The target was a bacterial XRE family transcriptional regulator: MQRFGEKLHALRTMHNMTLKELANHFGFSAHSYIIALESGQKLPSVEFVVGIARLFDVTTDQLLKDELDLELQLENSREQ

The starting antibody Fv, with VH and VL each numbered sequentially, was: VH: EVQLQQSGAELVKPGASVKLSCTASGFTLRYYVIHWVKQRPEQGLEWIGRIAVVLGGTKYDPKFQGKATITADTSSNSAYLQLSSLTSEDTAVYYCSRFYGNLPAYYWGQGTLVTVSA VL: DIQMTQSPSSLSASLGGKVTITCKASQDIYNVLAWYQHKPGKGPRLLIHYASRLAPGIPSRFSGSGSGRDYSFSISNLEPEDIATYYCLQDYDDITFGGGTKLEIK

Predicted complex (target, then binder):
């Protein structure tokens, strides 16, 4: 799950969201946490992973398995 | 190999419109965000806007509202920048980019020069 | 949107010297600030991200610091290849660039 921050950034920007908008979605205390996640300084809690998976309609495996590319994950999701 | 290939230089008259193209290879445009950036010879870089094809549509810097229109065509794997009501202020090099601002994984097109001349 | 005020607009310095460029944001950007190098005919090159983190392959003579609204970027041991225009950019909200700093070496 070393690529979680990269994948979070990609999903957020695909959904036309800024860091400010995503942080506001999760509340005031989320600013530093989300930035630390996208920068790779922190790994996410299980709760946050589930929350992101639900928000962006992807699986937790798509977020956590470094061998899966987000491009292929999104394409496969849409075809199912 | 990820590449962004931009259309050739344009010489256009004031008041006209121009449409610039940016074709992606090595990745599917549909799943990415493409940014457009303006660079004038004696000026800095200006962000024009972005397109997030899957869900988000477009967003523009307020300075380019009504001037710029960003579109994409997934069948040709291309993004476009249309500039309307051209003036000398629009003479610039225009870049398309798959860049993430603050992340190192980015690619830029080679730039397209637009010259607006009477 | 978030305005980035970059200064100075131009610099002239000697080889082997050090220069410092500043950017001030119109609001807190939580260190979501990058420094880019731009040479004519090429796309911008990322030097520093998250205010202080060197991008891969970038020499340690480039450095960045700051927090909140106030950010600094420095180049030490200036080399001829450092002749370029330098930009800060914030990516906390919709992307905005600083006005740029043109570096000349005498």
């Amino acid at each position: 799950m070393q690529r979680f921050g990269e994948k979070l950034h990609a999903l957020r920007t695909m959904h036309n969201m800024t860091l400010k908008e995503l942080a506001n979605h999760f509340g005031f205390s989320a600013h530093s946490y989300i930035i630390a996640l996208e920068s790779g300084q922190k790994l996410p809690s299980v709760e946050f992973v589930v929350g992101i998976a639900r928000l962006f309609d992807v699986t937790t495996d798509q977020l956590l398995k470094d061998e899966l590319d987000l491009e292929l994950q999104l394409e496969n999701s849409r075809e199912q | 190999e990820v590449q962004l290939q931009q259309s050739g230089a344009e010489l256009v008259k004031p008041g006209a419109s121009v449409k610039l193209s940016c074709t992606a290879s090595g990745f599917t445009l549909r799943y990415y965000v493409i940014h457009w950036v303006k660079q004038r010879p004696e000026q800095g870089l200006e962000w024009i806007g972005r397109i997030a094809v899957v869900l988000g549509g477009t967003k523009y810097d307020p300075k380019f509202q009504g001037k710029a229109t960003i579109t994409a065509d997934t069948s040709s794997n291309s993004a476009y920048l249309q500039l309307s009501s051209l003036t000398s202020e629009d003479t610039a090099v225009y870049y398309c980019s798959r860049f993430y601002g603050n992340l190192p994984a980015y690619y830029w097109g080679q730039g397209t020069l637009v010259t607006v001349s009477a | 949107d978030i305005q980035m005020t970059q200064s100075p607009s131009s610099l002239s310095a000697s080889l082997g010297g050090k220069v410092t460029i500043t950017c001030k944001a119109s609001q807190d950007i939580y260190n979501v600030l990058a420094w880019y190098q731009h040479k004519p005919g090429k796309g911008p090159r990322l030097l520093i991200h998250y205010a202080s983190r060197l991008a891969p392959g970038i020499p340690s003579r480039f450095s960045g610091s700051g927090s909140g609204r106030d950010y600094s970027f420095s180049i030490s041991n200036l080399e001829p290849e450092d002749i370029a225009t330098y930009y800060c950019l914030q990516d906390y909200d919709d992307i905005t660039f600083g006005g740029g700093t043109k570096l000349e070496i005498k």

All structures and changes in binding described here came from prediction, not from measurement.

The first candidate, VL V32F, replaced a CDR-L1 valine that sat against target L19 and I35. It was predicted to be strongly deleterious. The variant could not be placed reliably on the target, perhaps because this hydrophobic spot had no room for a phenyl ring.

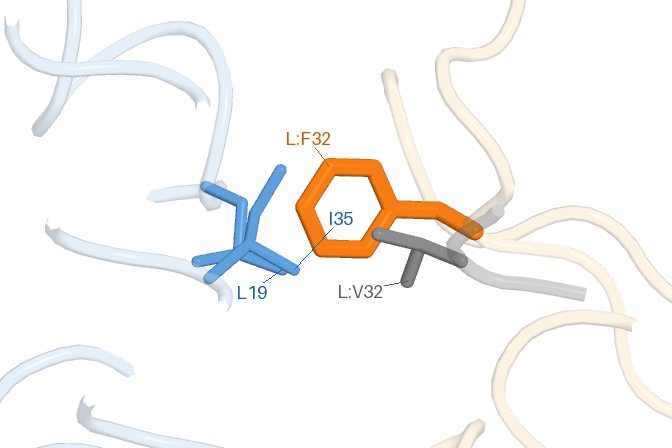
VL V32F laid onto the earlier design's pose near target L19 and I35, with the old side chain gray, the new one orange and target residues blue. Throughout, dashed lines are the polar contacts of just the one model drawn; the description keeps to bonds found in a majority of the models.

VL Y30S changed a nearby tyrosine whose ring lay against target H31 and I35. This mutation was also predicted to be strongly deleterious, and the binding geometry became uncertain. Serine was probably too small to cover that helical surface.

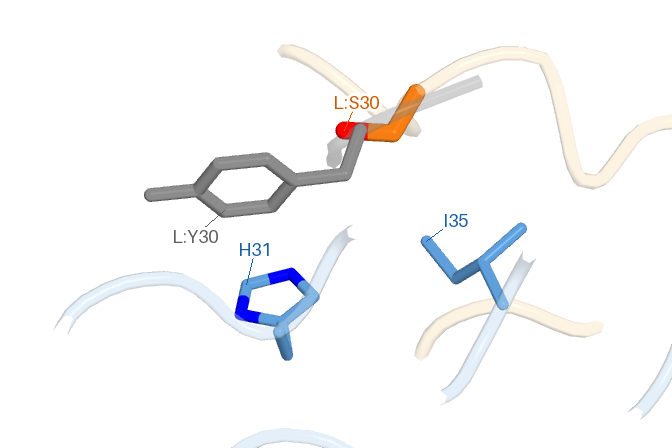
VL Y30S with target H31 and I35.

VH Y100N + VL Y92I altered both chains. VH Y100 had rested on target H9, while VL Y92 contacted target L19, K20, H31 and I35, hydrogen-bonding to the L19 and K20 backbone and to H31. The pair was predicted to be deleterious. The antibody shifted, VH N100 made no lasting contact, and VL I92 kept only target L19 while gaining a backbone hydrogen bond to target R12. Either lost ring could have been responsible.

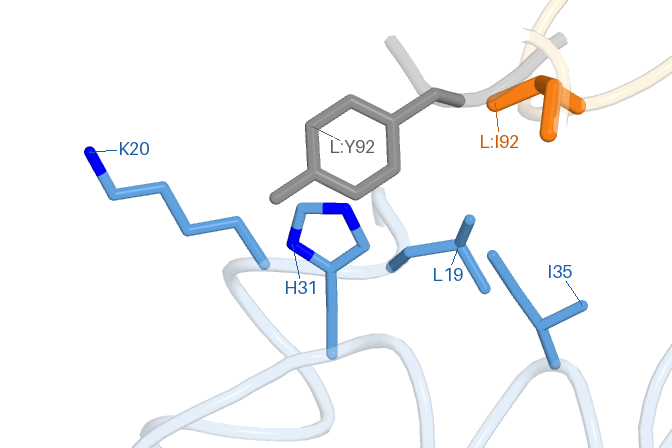
VL Y92I with target L19, K20, H31 and I35.

In VH T58A + VL D94L, the original residues only grazed the target, at N16 and T18 respectively. The combination was predicted to be beneficial and became the incumbent. VL L94 settled against target T18, and although VH A58 remained peripheral, its neighbors G57 and K59 gained hydrogen bonds to target N16. Better nonpolar contact or a better-seated CDR-H2 could explain the gain.

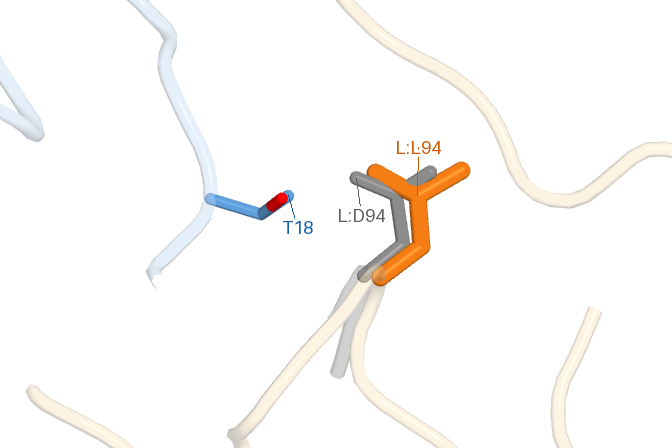
VL D94L with target T18.

VH L103M + VL L94T replaced leucines that touched target H9 and T18, respectively. The prediction was deleterious. VH M103 still reached H9, but VL T94 scarcely met T18. That loss suggested a preference for the longer nonpolar side chain at VL 94, though the methionine may have contributed.

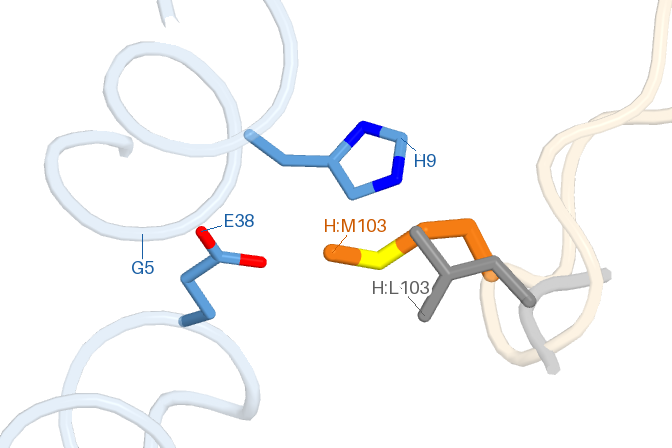
VH L103M with target G5, H9 and E38.

VH F99D changed a CDR-H3 phenylalanine that had no stable contact with the target. It was predicted to be beneficial and was carried forward. The aspartate hydrogen-bonded to target H9, and VH N102 now lay against H9 and bonded to the backbone of target E38. VH Y100 and L103 left H9, and VL Q27 lost its bond to target K20. The histidine was apparently better served by a polar partner than by nonpolar contact alone.

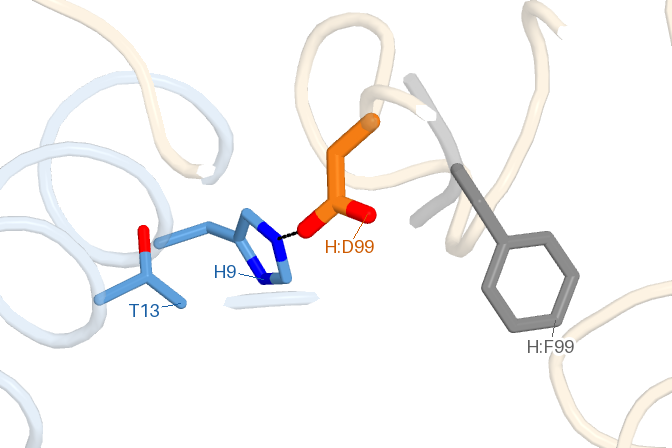
VH F99D with target H9 and T13.

VL Y30H returned to the tyrosine covering target H31 and I35. With the change predicted to be neutral, the incumbent stayed. The histidine kept I35 but not H31, and the bond from VL Q27 to target K20 reappeared. Given the serine result, a ring able to reach I35 seemed to be what mattered.

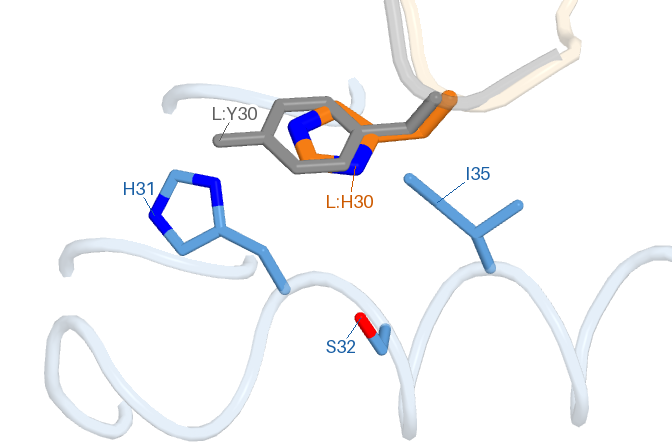
VL Y30H with target H31, S32 and I35.

VL D93F replaced an aspartate that hydrogen-bonded to target T18 and touched both T18 and K20. This was predicted to be deleterious. Phenylalanine touched the same residues but could not form the bond, and VH Y32 lost its bond to target E71. An acidic group probably suited a site beside a hydroxyl and a lysine better.

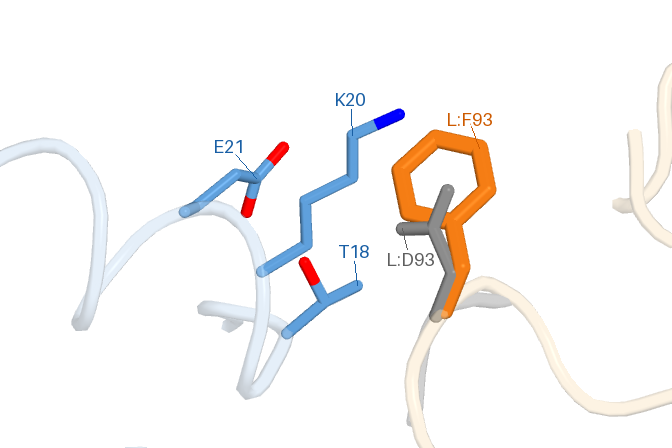
VL D93F with target T18, K20 and E21.

VH L55V + VL Y92R changed the leucine lying against target M14 and H15 and the tyrosine spanning target L19, K20, H31 and I35. Together they were predicted to be deleterious. VH V55 kept only H15, VL R92 kept only H31, and the bonds from VH G57 and K59 to target N16 disappeared. Both sites lost contact, so the cost could not be assigned to either.

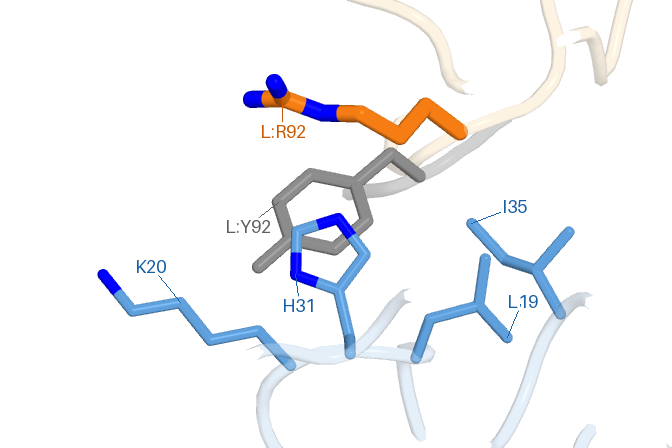
VL Y92R with target L19, K20, H31 and I35.

VH V33Y enlarged a CDR-H1 valine that rested on target T13. The mutation was predicted to be deleterious. Tyrosine still touched T13, and VL D93 gained a salt bridge with target K20, but VH Y32 lost its bond to target E71 and VH N102 left target H9. The extra bulk may have displaced its neighbors.

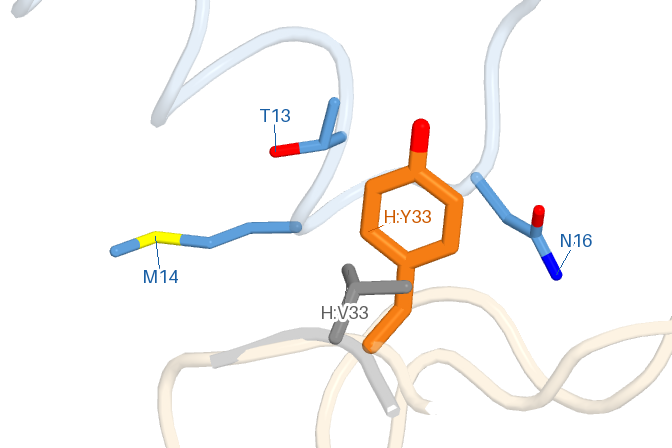
VH V33Y with target T13, M14 and N16.

VH G57E added a side chain where glycine had bonded to target N16 through its backbone alone. Predicted to be beneficial, this candidate became the incumbent. Glutamate kept that bond and added its own to N16, as a carboxylate can with an asparagine amide. VH R50, Y31 and G101 also gained bonds to target N16, E75 and H9, respectively, while VH A52 and L55 left target M14. The richer polar network probably outweighed that loss.

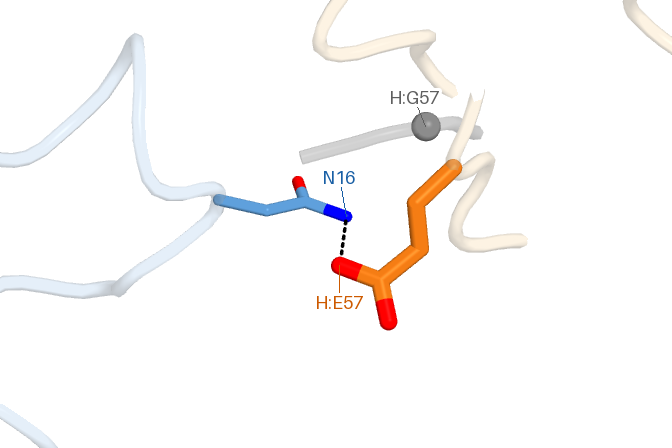
VH G57E with target N16.

VH R30W replaced an arginine that lay against target R78 despite their shared positive charge. The swap was predicted to be deleterious. Tryptophan kept the contact and removed the charge pairing, so the contacts did not explain the result.

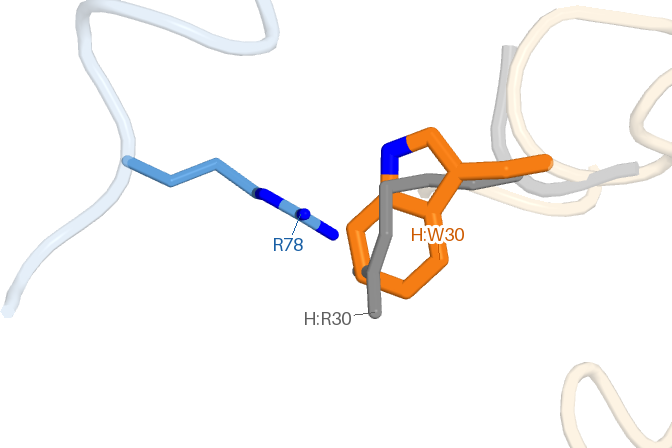
VH R30W with target R78.

VH A58T + VH D99F restored two starting residues, replacing the alanine at the edge of target N16 and the aspartate bonded to target H9. The reversal was predicted to be strongly deleterious. VH T58 made a backbone hydrogen bond to N16, but VH F99 had no stable partner, and VH Y31 and Y32 lost bonds to target E75 and E71. Losing the aspartate was a likely cause, given its earlier benefit alone, though the threonine's share was unknown.

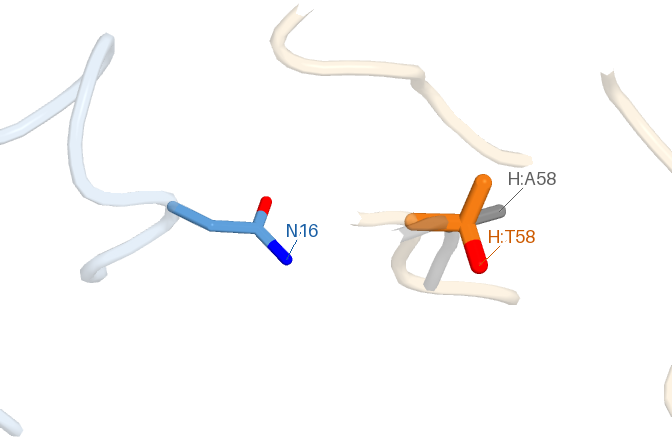
VH A58T with target N16.

VH R30T + VL D91L changed the arginine beside target R78 and an aspartate that only brushed target H9 and L19. This pair, too, was predicted to be strongly deleterious. Neither new residue held on to the target, and VH Y31 and Y32 lost their bonds to target E75 and E71, although VH T28 gained one to E75. CDR-H1 may have been unsettled, or VL D91 may have had a structural role.

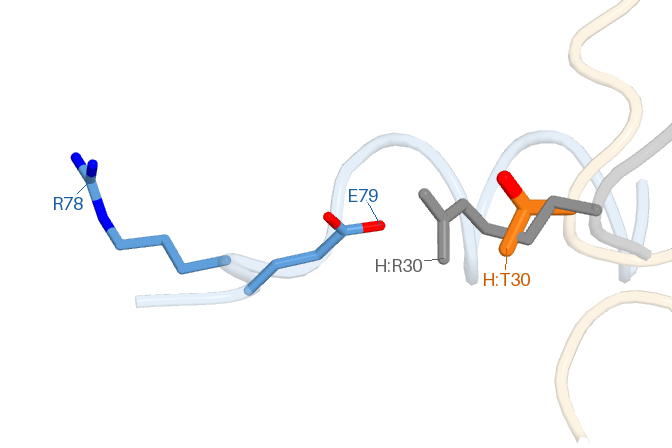
VH R30T with target R78 and E79.

VL Y92R was then tested alone, again replacing the tyrosine across target L19, K20, H31 and I35. By itself it was predicted to be strongly deleterious. Arginine made only glancing contact with L19 and H31, the backbone pairing was gone, and VH R50 lost its bonds to target N16. As isoleucine had also suggested, the tyrosine ring probably both covered this patch and held the backbone in register.

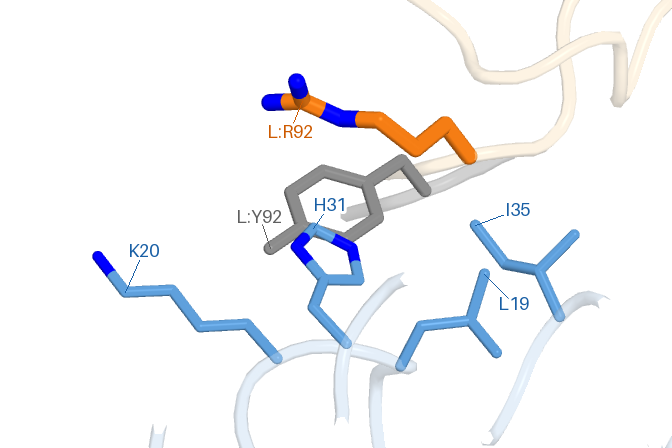
VL Y92R with target L19, K20, H31 and I35.

VH E57V + VH D99G replaced the carboxylates that bonded to target N16 and H9, respectively. The outcome was predicted to be deleterious. VH V57 retained only the backbone bond to N16, VH G99 made no lasting contact, and VH Y31 and Y32 lost some of their hold on the target's C-terminal helix. This fitted the earlier single gains without showing which acid mattered more.

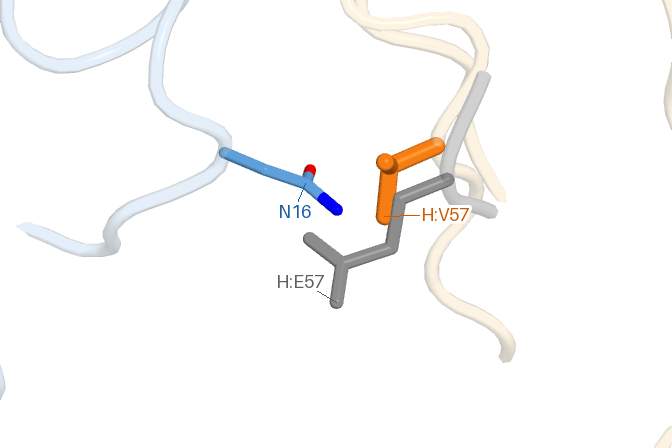
VH E57V with target N16.

VH Y32H + VH L55F changed a tyrosine that touched and hydrogen-bonded to target E71 and a leucine against target H15. The pair was predicted to be neutral and was not kept. VH H32 preserved the bond, and VH F55 reached target M14 as well as H15, but VH E57 lost its side-chain bond to target N16. Gains and losses may have canceled.

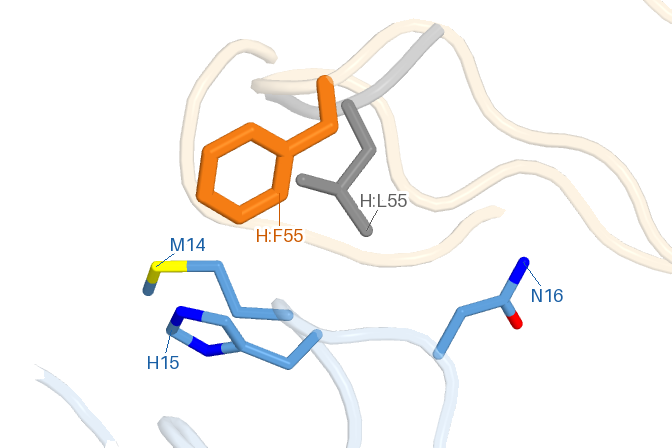
VH L55F with target M14, H15 and N16.

The best design was the incumbent carrying VH G57E + VH T58A + VH F99D + VL D94L, which was predicted to bind far better than the start, with a confidently modelled interface: VH: EVQLQQSGAELVKPGASVKLSCTASGFTLRYYVIHWVKQRPEQGLEWIGRIAVVLGEAKYDPKFQGKATITADTSSNSAYLQLSSLTSEDTAVYYCSRDYGNLPAYYWGQGTLVTVSA VL: DIQMTQSPSSLSASLGGKVTITCKASQDIYNVLAWYQHKPGKGPRLLIHYASRLAPGIPSRFSGSGSGRDYSFSISNLEPEDIATYYCLQDYDLITFGGGTKLEIK

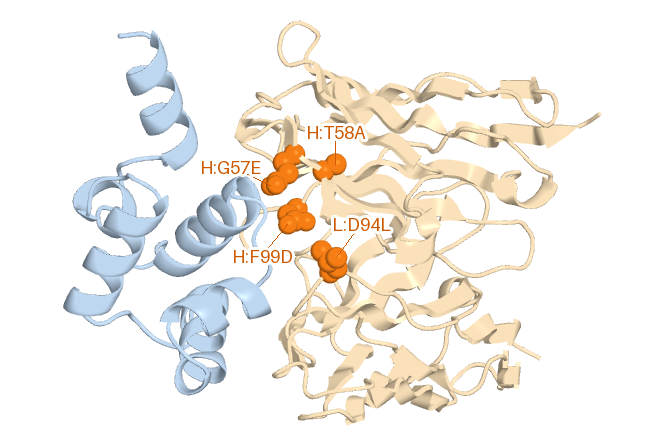
The final complex, with the target pale blue, the binder pale orange and side chains that differ from the start shown as orange spheres.

Overall, the predictions favored a close-fitting VL surface over the target's L19, H31 and I35 patch: tyrosine at VL 92, a ring such as tyrosine or histidine at VL 30, and a compact valine at VL 32. Beside target T18 and K20, they favored aspartate at VL 93 and, on evidence from paired mutations only, leucine at VL 94.

On VH, they favored hydrogen-bonding partners: aspartate at 99 for target H9, and glutamate at 57 alongside R50 and K59 for target N16. VH Y31 and Y32 held the helix bearing target E71 and E75, and their bonds were often lost in candidates predicted to be deleterious. The predictions argued against bulky rings at VL 32 or VH 33, a small residue at VL 30, replacing VL Y92, giving up the acids at VH 57, VH 99 or VL 93, and removing VH R30 merely because it faced a like charge.